# Editing an antibody against a Staphylococcus glycosyltransferase

The target is a glycosyltransferase family 2 protein from Staphylococcus, possibly just one domain of it.

Target sequence: MEKLLSIVVPVYNNAYFLETCIESINKLNINKDKIEAIFVDDRSSDNSLEIVESFATKYDFIKVIQLAENTGSPS

Starting antibody Fv: VH: QVQLVQSGAEVKKPGSSVKVSCKASGYTLSKFFMHWVRQAPGQGLEWIGYIYIKRDRIEYNQKFKDKATITADESTNTAYMELSSLRSEDTAVYYCARRTIFDGYWGQGTLVTVSS VL: DIQMTQSPSTLSASVGDRVTITCSASSSVFLLHWYQQKPGKAPKLLIYTASNLASGVPARFSGSGSGTEFTLTISSLQPDDFATYYCHQLQQLPETFGQGTKVEVK

Structure prediction before any mutation:
């Protein structure tokens, strides 16, 4: 699907502000089929990942990407 | 309809281990966070950790990092939590919960009793 | 870790009473949930994000508050409402719960 606007949002330990960010995007007067908001999680240690993934189940314009790192080698 | 069915109660000796299962139905396990929470008899709730297969993430409460191991098997749609080196203070009901920040579905709980 | 402190620990009430339970967080949170738990049962989500009524929960339940101070209110207590109630913050890891408030028959 062709997008008129792609918003890239960095996510790292910013759980407190994510709801406000997402709801501000949701309130834009733009056809949501033509917009995407890409949340890029940099392995947050707070609950930022669950917050953005939860909103991705609620809003189709949200996409979540996790930055590559040592996924096969837990701490 | 979303349902989480946990394995049955266990009575274990100190120093042994136990593996609690949580079989999910009505959804694909990999698509949601699966949390584990415990409740000692007569006490409150304590978060243990989660697994999120979609992003290959497992997070633990530091208190339980050397006690609990959370895994999952996508082919059987089942999450697991193994408790090692059991002690009497590990006696509790252990719950699995599938959730988002807007909702949650809980298993029925598994009582693990650690006694000599 | 964010500590969650509930008050009171135990509350005796009669059917029809207005019941108020408070929850204090050691630092500011917005992801604050309330759960109901009956003996032998798993917790049930009542309120998510401080004030939103979860699906299927009766309208007599409401949540309010922000920052560090939160309140669960039952506007007119029903027989089904005798249970233990927990607040829960899930903004920071580890997630933490209040110690619980038992609402029991007067």
């Amino acid at each position: 699907m062709e997008k008129l606007l792609s918003i890239v949002v960095p996510v790292y330990n910013n759980a407190y502000f994510l709801e406000t960010c997402i709801e501000s995007i949701n309130k834009l007067n733009i056809n949501k089929d033509k917009i995407e908001a890409i949340f890029v999680d940099d392995r947050s240690s707070d609950n930022s990942l669950e917050i953005v993934e939860s909103f991705a189940t609620k809003y189709d314009f949200i996409k979540v990407i996790q930055l590559a790192e040592n996924t096969g080698s837990p701490s | 309809q979303v349902q989480l069915v946990q394995s049955g109660a266990e009575v274990k000796k100190p120093g042994s281990s136990v593996k609690v299962s949580c079989k999910a139905s009505g959804y694909t396990l990999s698509k949601f966070f699966m949390h584990w929470v415990r409740q000692a008899p007569g006490q409150g709730l304590e978060w243990i950790g989660y697994i999120y297969i979609k992003r290959d993430r497992i997070e633990y409460n530091q208190k339980f990092k050397d006690k609990a191991t959370i895994t999952a098997d996508e082919s059987t749609n089942t999450a697991y939590m193994e408790l090692s080196s059991l002690r009497s203070e590990d006696t509790a009901v252990y719950y699995c919960a599938r959730r988002t920040i807007f909702d949650g579905y809980w298993g029925q709980g598994t009582l693990v009793t650690v006694s000599s | 870790d964010i500590q969650m402190t509930q008050s009171p620990s135990t509350l005796s009430a009669s059917v029809g009473d207005r019941v108020t339970i408070t929850c204090s967080a050691s630092s500011s949170v917005f992801l604050l949930h309330w759960y109901q738990q009956k003996p032998g049962k798993a917790p049930k989500l009542l309120i998510y994000t401080a004030s939103n009524l979860a699906s299927g929960v009766p309208a007599r339940f409401s949540g309010s508050g922000s920052g560090t101070e939160f309140t669960l209110t039952i506007s007119s207590l029903q027989p089904d409402d005798f249970a233990t109630y927990y607040c829960h913050q899930l903004q920071q890891l580890p997630e933490t719960f209040g110690q619980g408030t038992k609402v029991e028959v007067k």

The site spans helical residues (A15, Y16, E19 and much of L49 to K58), a loop (R43 to N47) and strand residues D41, V64 and Q66. Antibody residues are marked VH or VL and numbered sequentially along each chain; unmarked residues are the target's.

All structures and binding changes here come from computation, not experiment. Each round edits the reference, the best design so far, and is compared with it.

## Round 1: VH Y52->N/VH R57->S

What happens when two CDR-H2 side chains shrink?

Result: The modelled interface deteriorates. VH Y52 hydrogen-bonds to E53, while VH R57 forms a salt bridge with D41, hydrogen-bonds to Q66 and the S44 backbone, and rests on L49. The variant cannot be placed reliably, and either loss could be responsible.

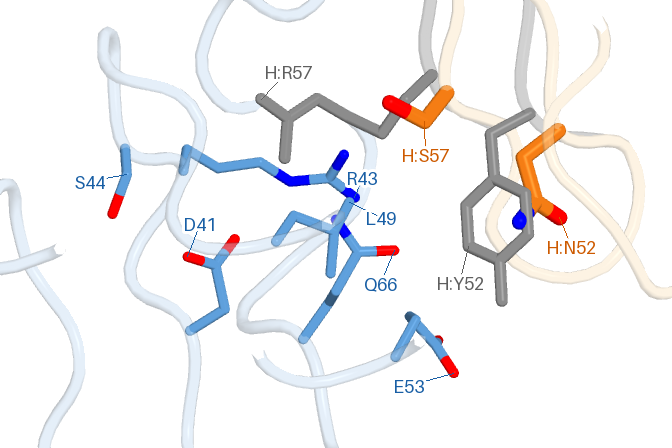
VH Y52->N/VH R57->S near D41, S44, E53 and Q66, with old side chains gray, new ones orange and target residues blue. These views use one predicted model apiece and draw its polar contacts as dashes; the text goes by what most predictions agree on, which may be fewer bonds.

## Round 2: VH R57->D/VL F30->Y

How does a CDR-H2 charge reversal fare alongside a CDR-L1 hydroxyl?

Result: This design is expected to be a weaker binder. VL Y30 adds a hydrogen bond to E19 and contact with A15, but VH D57 keeps only the L49 contact. Losing the arginine's polar network probably outweighs the gain.

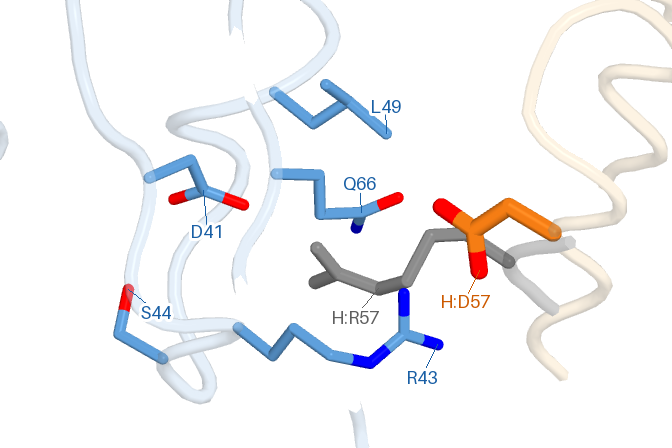
VH R57->D with D41, R43, S44, L49 and Q66.

## Round 3: VL L31->W/VL E95->D

What about a larger CDR-L1 residue and a shorter CDR-L3 acid?

Result: The modelled interface improves, making this the reference. VL L31 reached only I51; tryptophan also covers A15, E19 and F55 and hydrogen-bonds to the A15 backbone. VL D95 avoids the glutamate's like-charge approach to E50. Both may help.

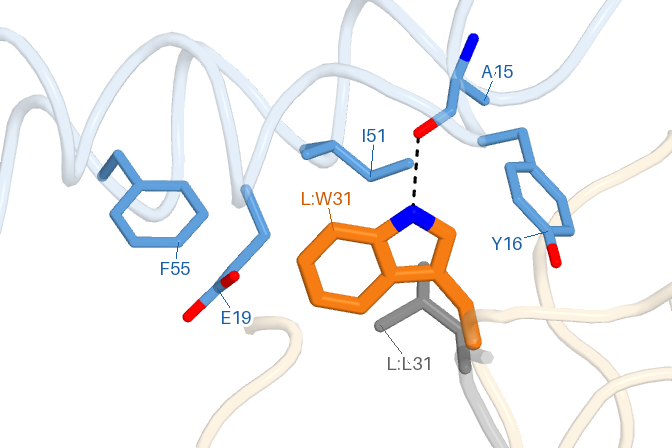
VL L31->W with A15, E19, I51 and F55.

## Round 4: VH R57->K/VH F102->R

How do lysine in CDR-H2 and arginine in CDR-H3 fare?

Result: A much weaker binder is expected, with no dependable pose. Lysine keeps the charge of VH R57 but offers fewer hydrogen-bonding options. VH F102 lies against S54, F55 and K58, where a positive charge may be unwelcome.

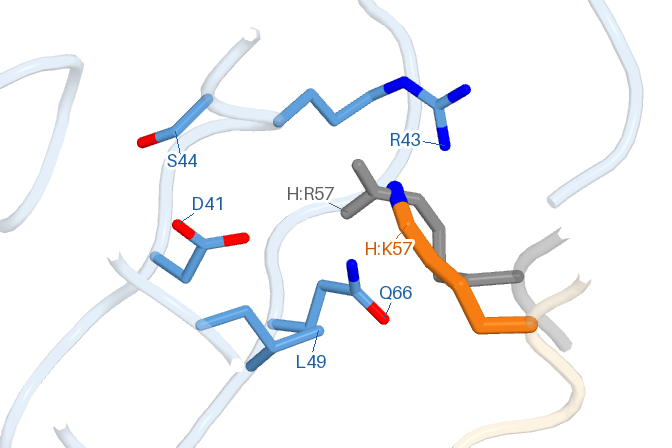
VH R57->K with D41, S44 and Q66.

## Round 5: VH T100->K/VH I101->L

What follows from changing two CDR-H3 neighbours?

Result: The modelled interface is about as good, and the reference stays. VH L101 keeps isoleucine's contacts with I51, S54 and F55 but lacks its backbone hydrogen bond to S54. VH K100 only grazes S54, where threonine rested, and T57. VL D95 gains a hydrogen bond to N47.

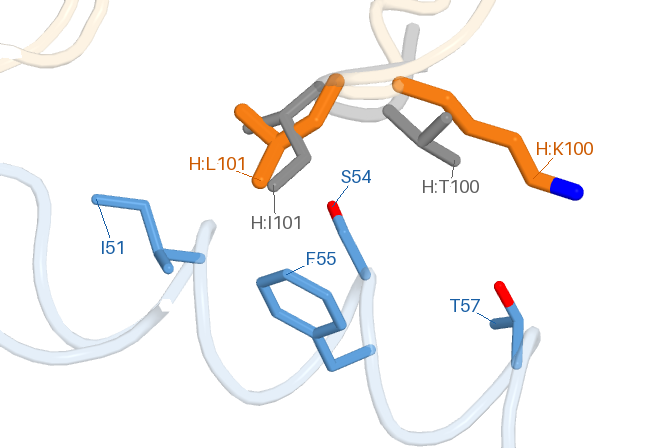
VH T100->K/VH I101->L with I51, S54, F55 and T57.

## Round 6: VH R57->N/VH F102->L

What if these two positions take smaller, neutral residues?

Result: The modelled interface deteriorates sharply, and the pose becomes uncertain. Asparagine cannot form a salt bridge with D41, and leucine offers F55 no aromatic face. Their separate costs are unknown.

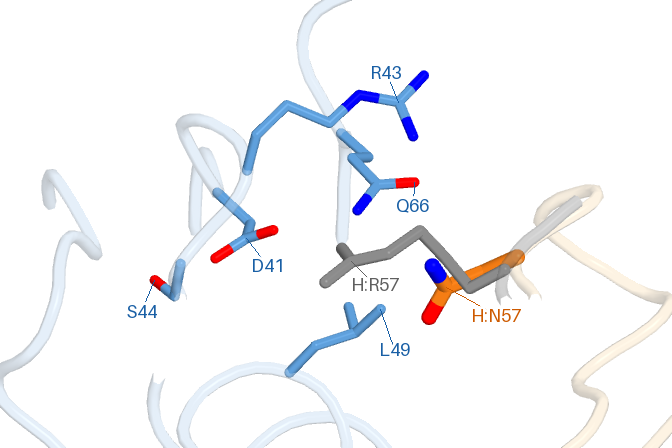
VH R57->N with D41, S44 and Q66.

## Round 7: VL W31->N/VL L90->F

What does removing a CDR-L1 ring and adding one in CDR-L3 do?

Result: Expect a weaker binder. VL F90 retains the backbone hydrogen bond to N47 and adds contact with E50. VL N31, however, merely brushes E19 and I51, probably too small and polar to replace tryptophan.

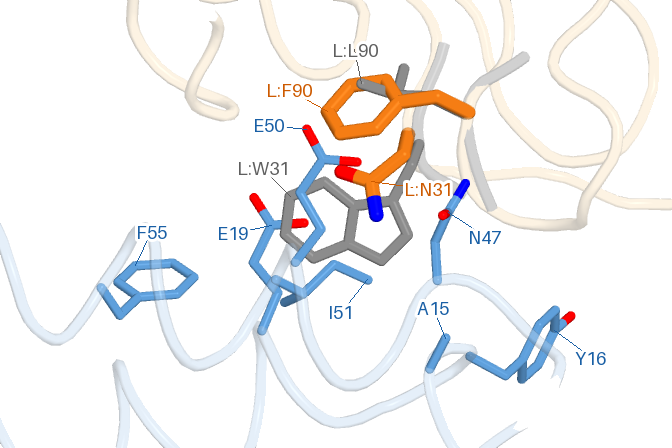
VL W31->N/VL L90->F with A15, E19, N47, E50, I51 and F55.

## Round 8: VH F33->A/VL W31->L

What happens when CDR-H1 and CDR-L1 each give up a ring?

Result: The modelled interface deteriorates greatly, leaving no trustworthy pose. The starting design docked with VL L31, so suspicion also falls on VH A33, which lacks the ring that covers L49, E50 and E53.

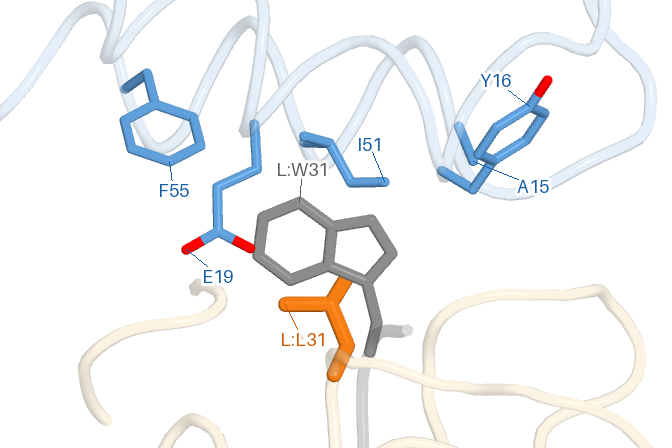
VL W31->L with A15, E19, I51 and F55.

## Round 9: VH F33->E/VH R57->T

How does an acid in CDR-H1 combine with threonine in CDR-H2?

Result: This is expected to be a far weaker binder, and its placement is unresolved. VH E33 would probably face the acids E50 and E53, while VH T57 lacks arginine's reach and charge.

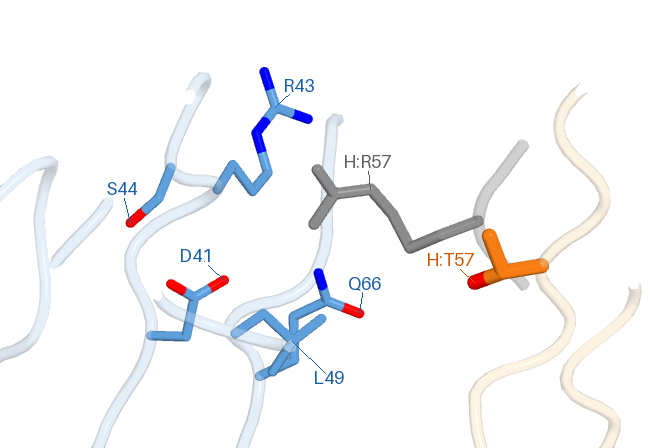
VH R57->T with D41, S44 and Q66.

## Round 10: VH F102->R/VL S28->R

What do arginines in CDR-H3 and CDR-L1 bring?

Result: The modelled interface deteriorates markedly. VL R28 touches Y16, as serine did. VH R102 loses phenylalanine's contacts with S54 and F55 and sits beside the like-charged K58, the likelier cause. VH T100 also slips off S54.

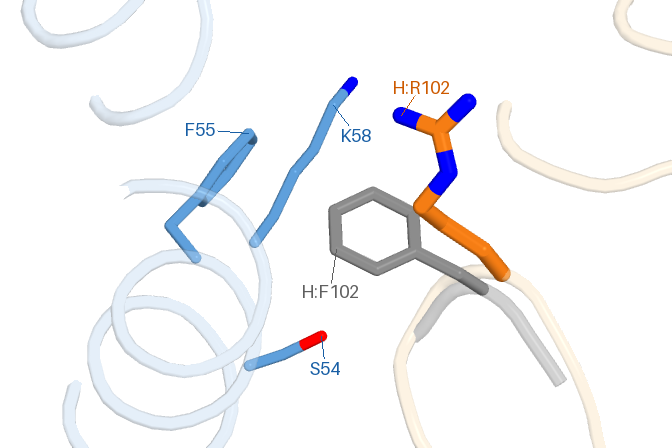
VH F102->R with S54, F55 and K58.

## Round 11: VL T49->S/VL L93->I

What do conservative swaps in CDR-L2 and CDR-L3 achieve?

Result: A stronger binder is expected, and it becomes the reference. VL position 49 makes no lasting contact either way, and VL I93 rests on D46 and N47 as leucine did. VL D95 hydrogen-bonds to N47, but did so in unimproved designs too, so the contacts leave the gain unexplained.

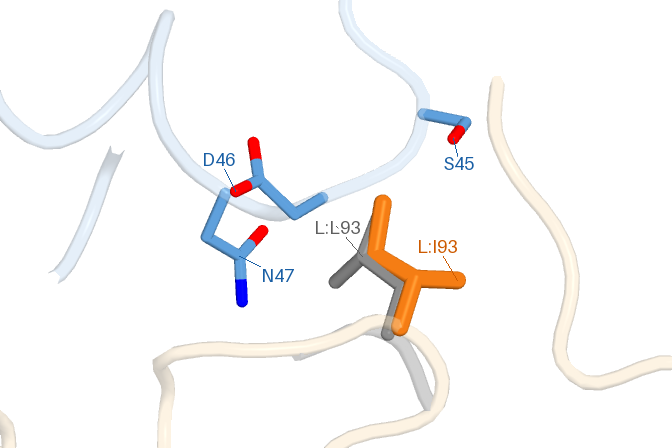
VL L93->I with S45, D46 and N47.

## Round 12: VH R55->G/VL F30->L

What comes of glycine in CDR-H2 and leucine in CDR-L1?

Result: The modelled interface deteriorates steeply. VH R55 forms a salt bridge with E53, hydrogen-bonds to the V64 backbone and lies along L49, V64 and Q66. Glycine keeps only a backbone hydrogen bond to Q66. VL L30 holds Y16 but loses E19.

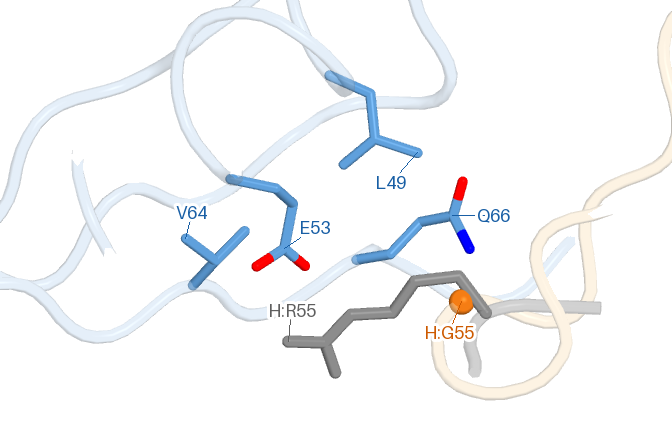
VH R55->G with L49, E53, V64 and Q66.

## Round 13: VH R57->I/VL Q91->M

How do hydrophobic replacements in CDR-H2 and CDR-L3 fare?

Result: The design is expected to be a much weaker binder. VL M91 preserves glutamine's contacts with Y16 and the N47 backbone. VH I57 touches only Q66, and VH R55 and VH R99 lose contacts too, pointing to the missing arginine.

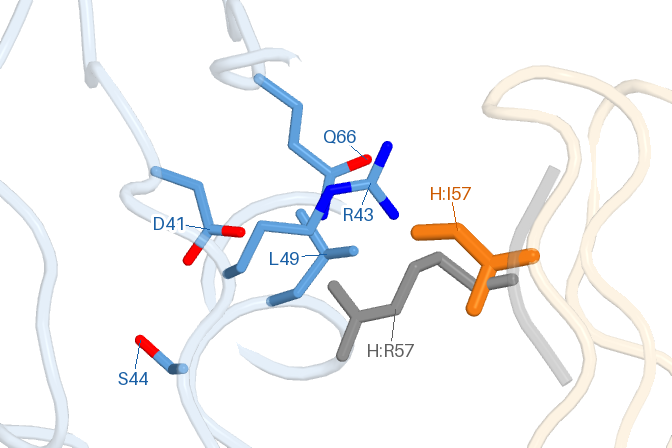
VH R57->I with D41, S44, L49 and Q66.

## Round 14: VH L29->V/VH I101->A

What does trimming side chains in CDR-H1 and CDR-H3 do?

Result: The modelled interface improves, and both edits join the reference. VH position 29 has no steady contact before or after. VH A101 keeps the backbone hydrogen bond to S54 but gives up isoleucine's packing against I51, S54 and F55. That bulk seems dispensable, though the contacts do not explain the gain.

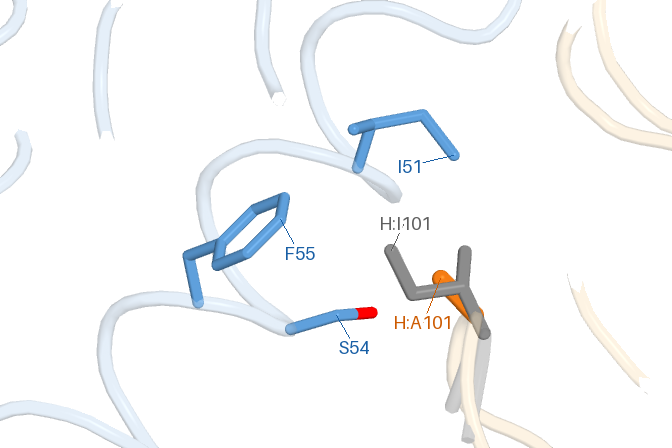
VH I101->A with I51, S54 and F55.

## Round 15: VH R55->N/VL W31->F

What about a CDR-H2 amide and a smaller CDR-L1 ring?

Result: A far weaker binder is expected. VH N55 engages only Q66, losing L49, E53 and V64, while VH R57 loses Q66. VL F31 still covers I51 and F55 but misses A15 and E19, and lacks tryptophan's hydrogen-bond donor. Both edits may contribute.

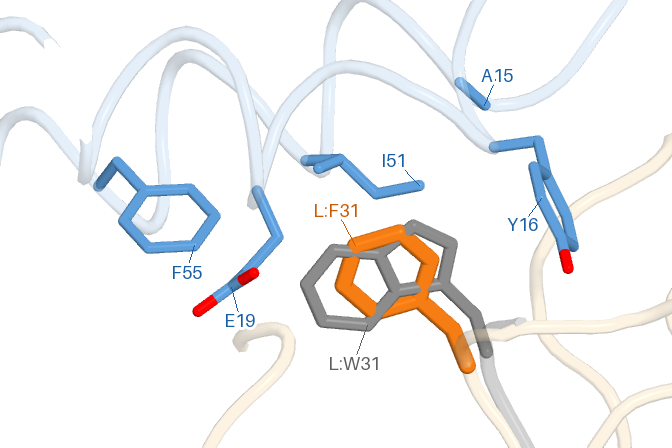
VL W31->F with A15, E19, I51 and F55.

## Round 16: VH I53->T/VH T100->N

What do polar replacements in CDR-H2 and CDR-H3 change?

Result: The modelled interface is essentially unchanged, so the reference stands. Neither residue at VH position 53 steadily touches the target. VH N100 settles against S54, whereas threonine skimmed E50 and S54.

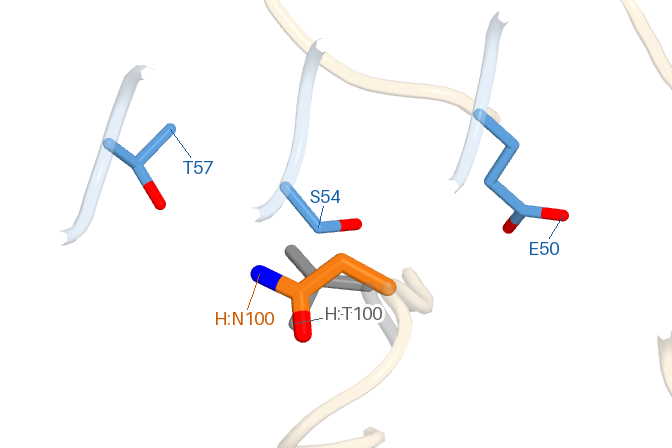
VH T100->N with E50, S54 and T57.

## The final design

The round 14 design is best overall, carrying VH L29->V/VH I101->A and VL L31->W/VL T49->S/VL L93->I/VL E95->D. Its interface is confidently modelled, and it is expected to be a much stronger binder than the start.

Final sequences: VH: QVQLVQSGAEVKKPGSSVKVSCKASGYTVSKFFMHWVRQAPGQGLEWIGYIYIKRDRIEYNQKFKDKATITADESTNTAYMELSSLRSEDTAVYYCARRTAFDGYWGQGTLVTVSS VL: DIQMTQSPSTLSASVGDRVTITCSASSSVFWLHWYQQKPGKAPKLLIYSASNLASGVPARFSGSGSGTEFTLTISSLQPDDFATYYCHQLQQIPDTFGQGTKVEVK

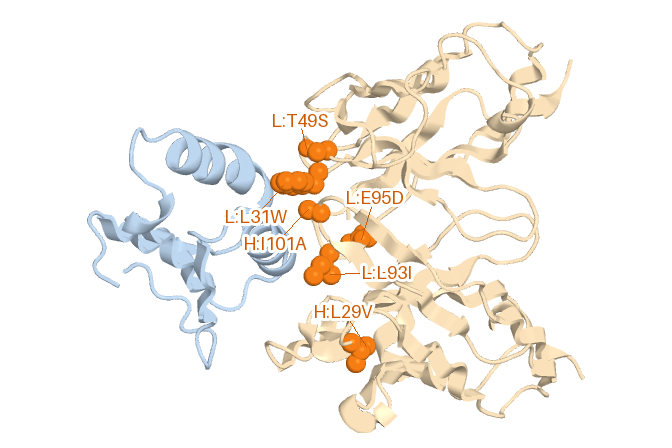
The final complex, target pale blue and antibody pale orange, with changed side chains as orange spheres.

## What this target wants

Because edits came in pairs, individual preferences are inferred. The predictions favor long, positive side chains facing the target's acids: VH R55 for E53 and VH R57 for D41, both also hydrogen-bonding to the strand or loop. VH K54 and VH R99, never varied, add salt bridges to E53 and E50.

They also favor aromatic rings on the helices: VL W31 across A15, E19, I51 and F55, VH F33 over L49, E50 and E53, and VH F102 beside F55. CDR-L3 holds N47 through backbone hydrogen bonds and the short acid VL D95. VH position 100 appears tolerant, and alanine suffices at VH position 101.

The predictions argue against replacing either CDR-H2 arginine, shrinking those rings, or placing like charges beside E50, E53 or K58.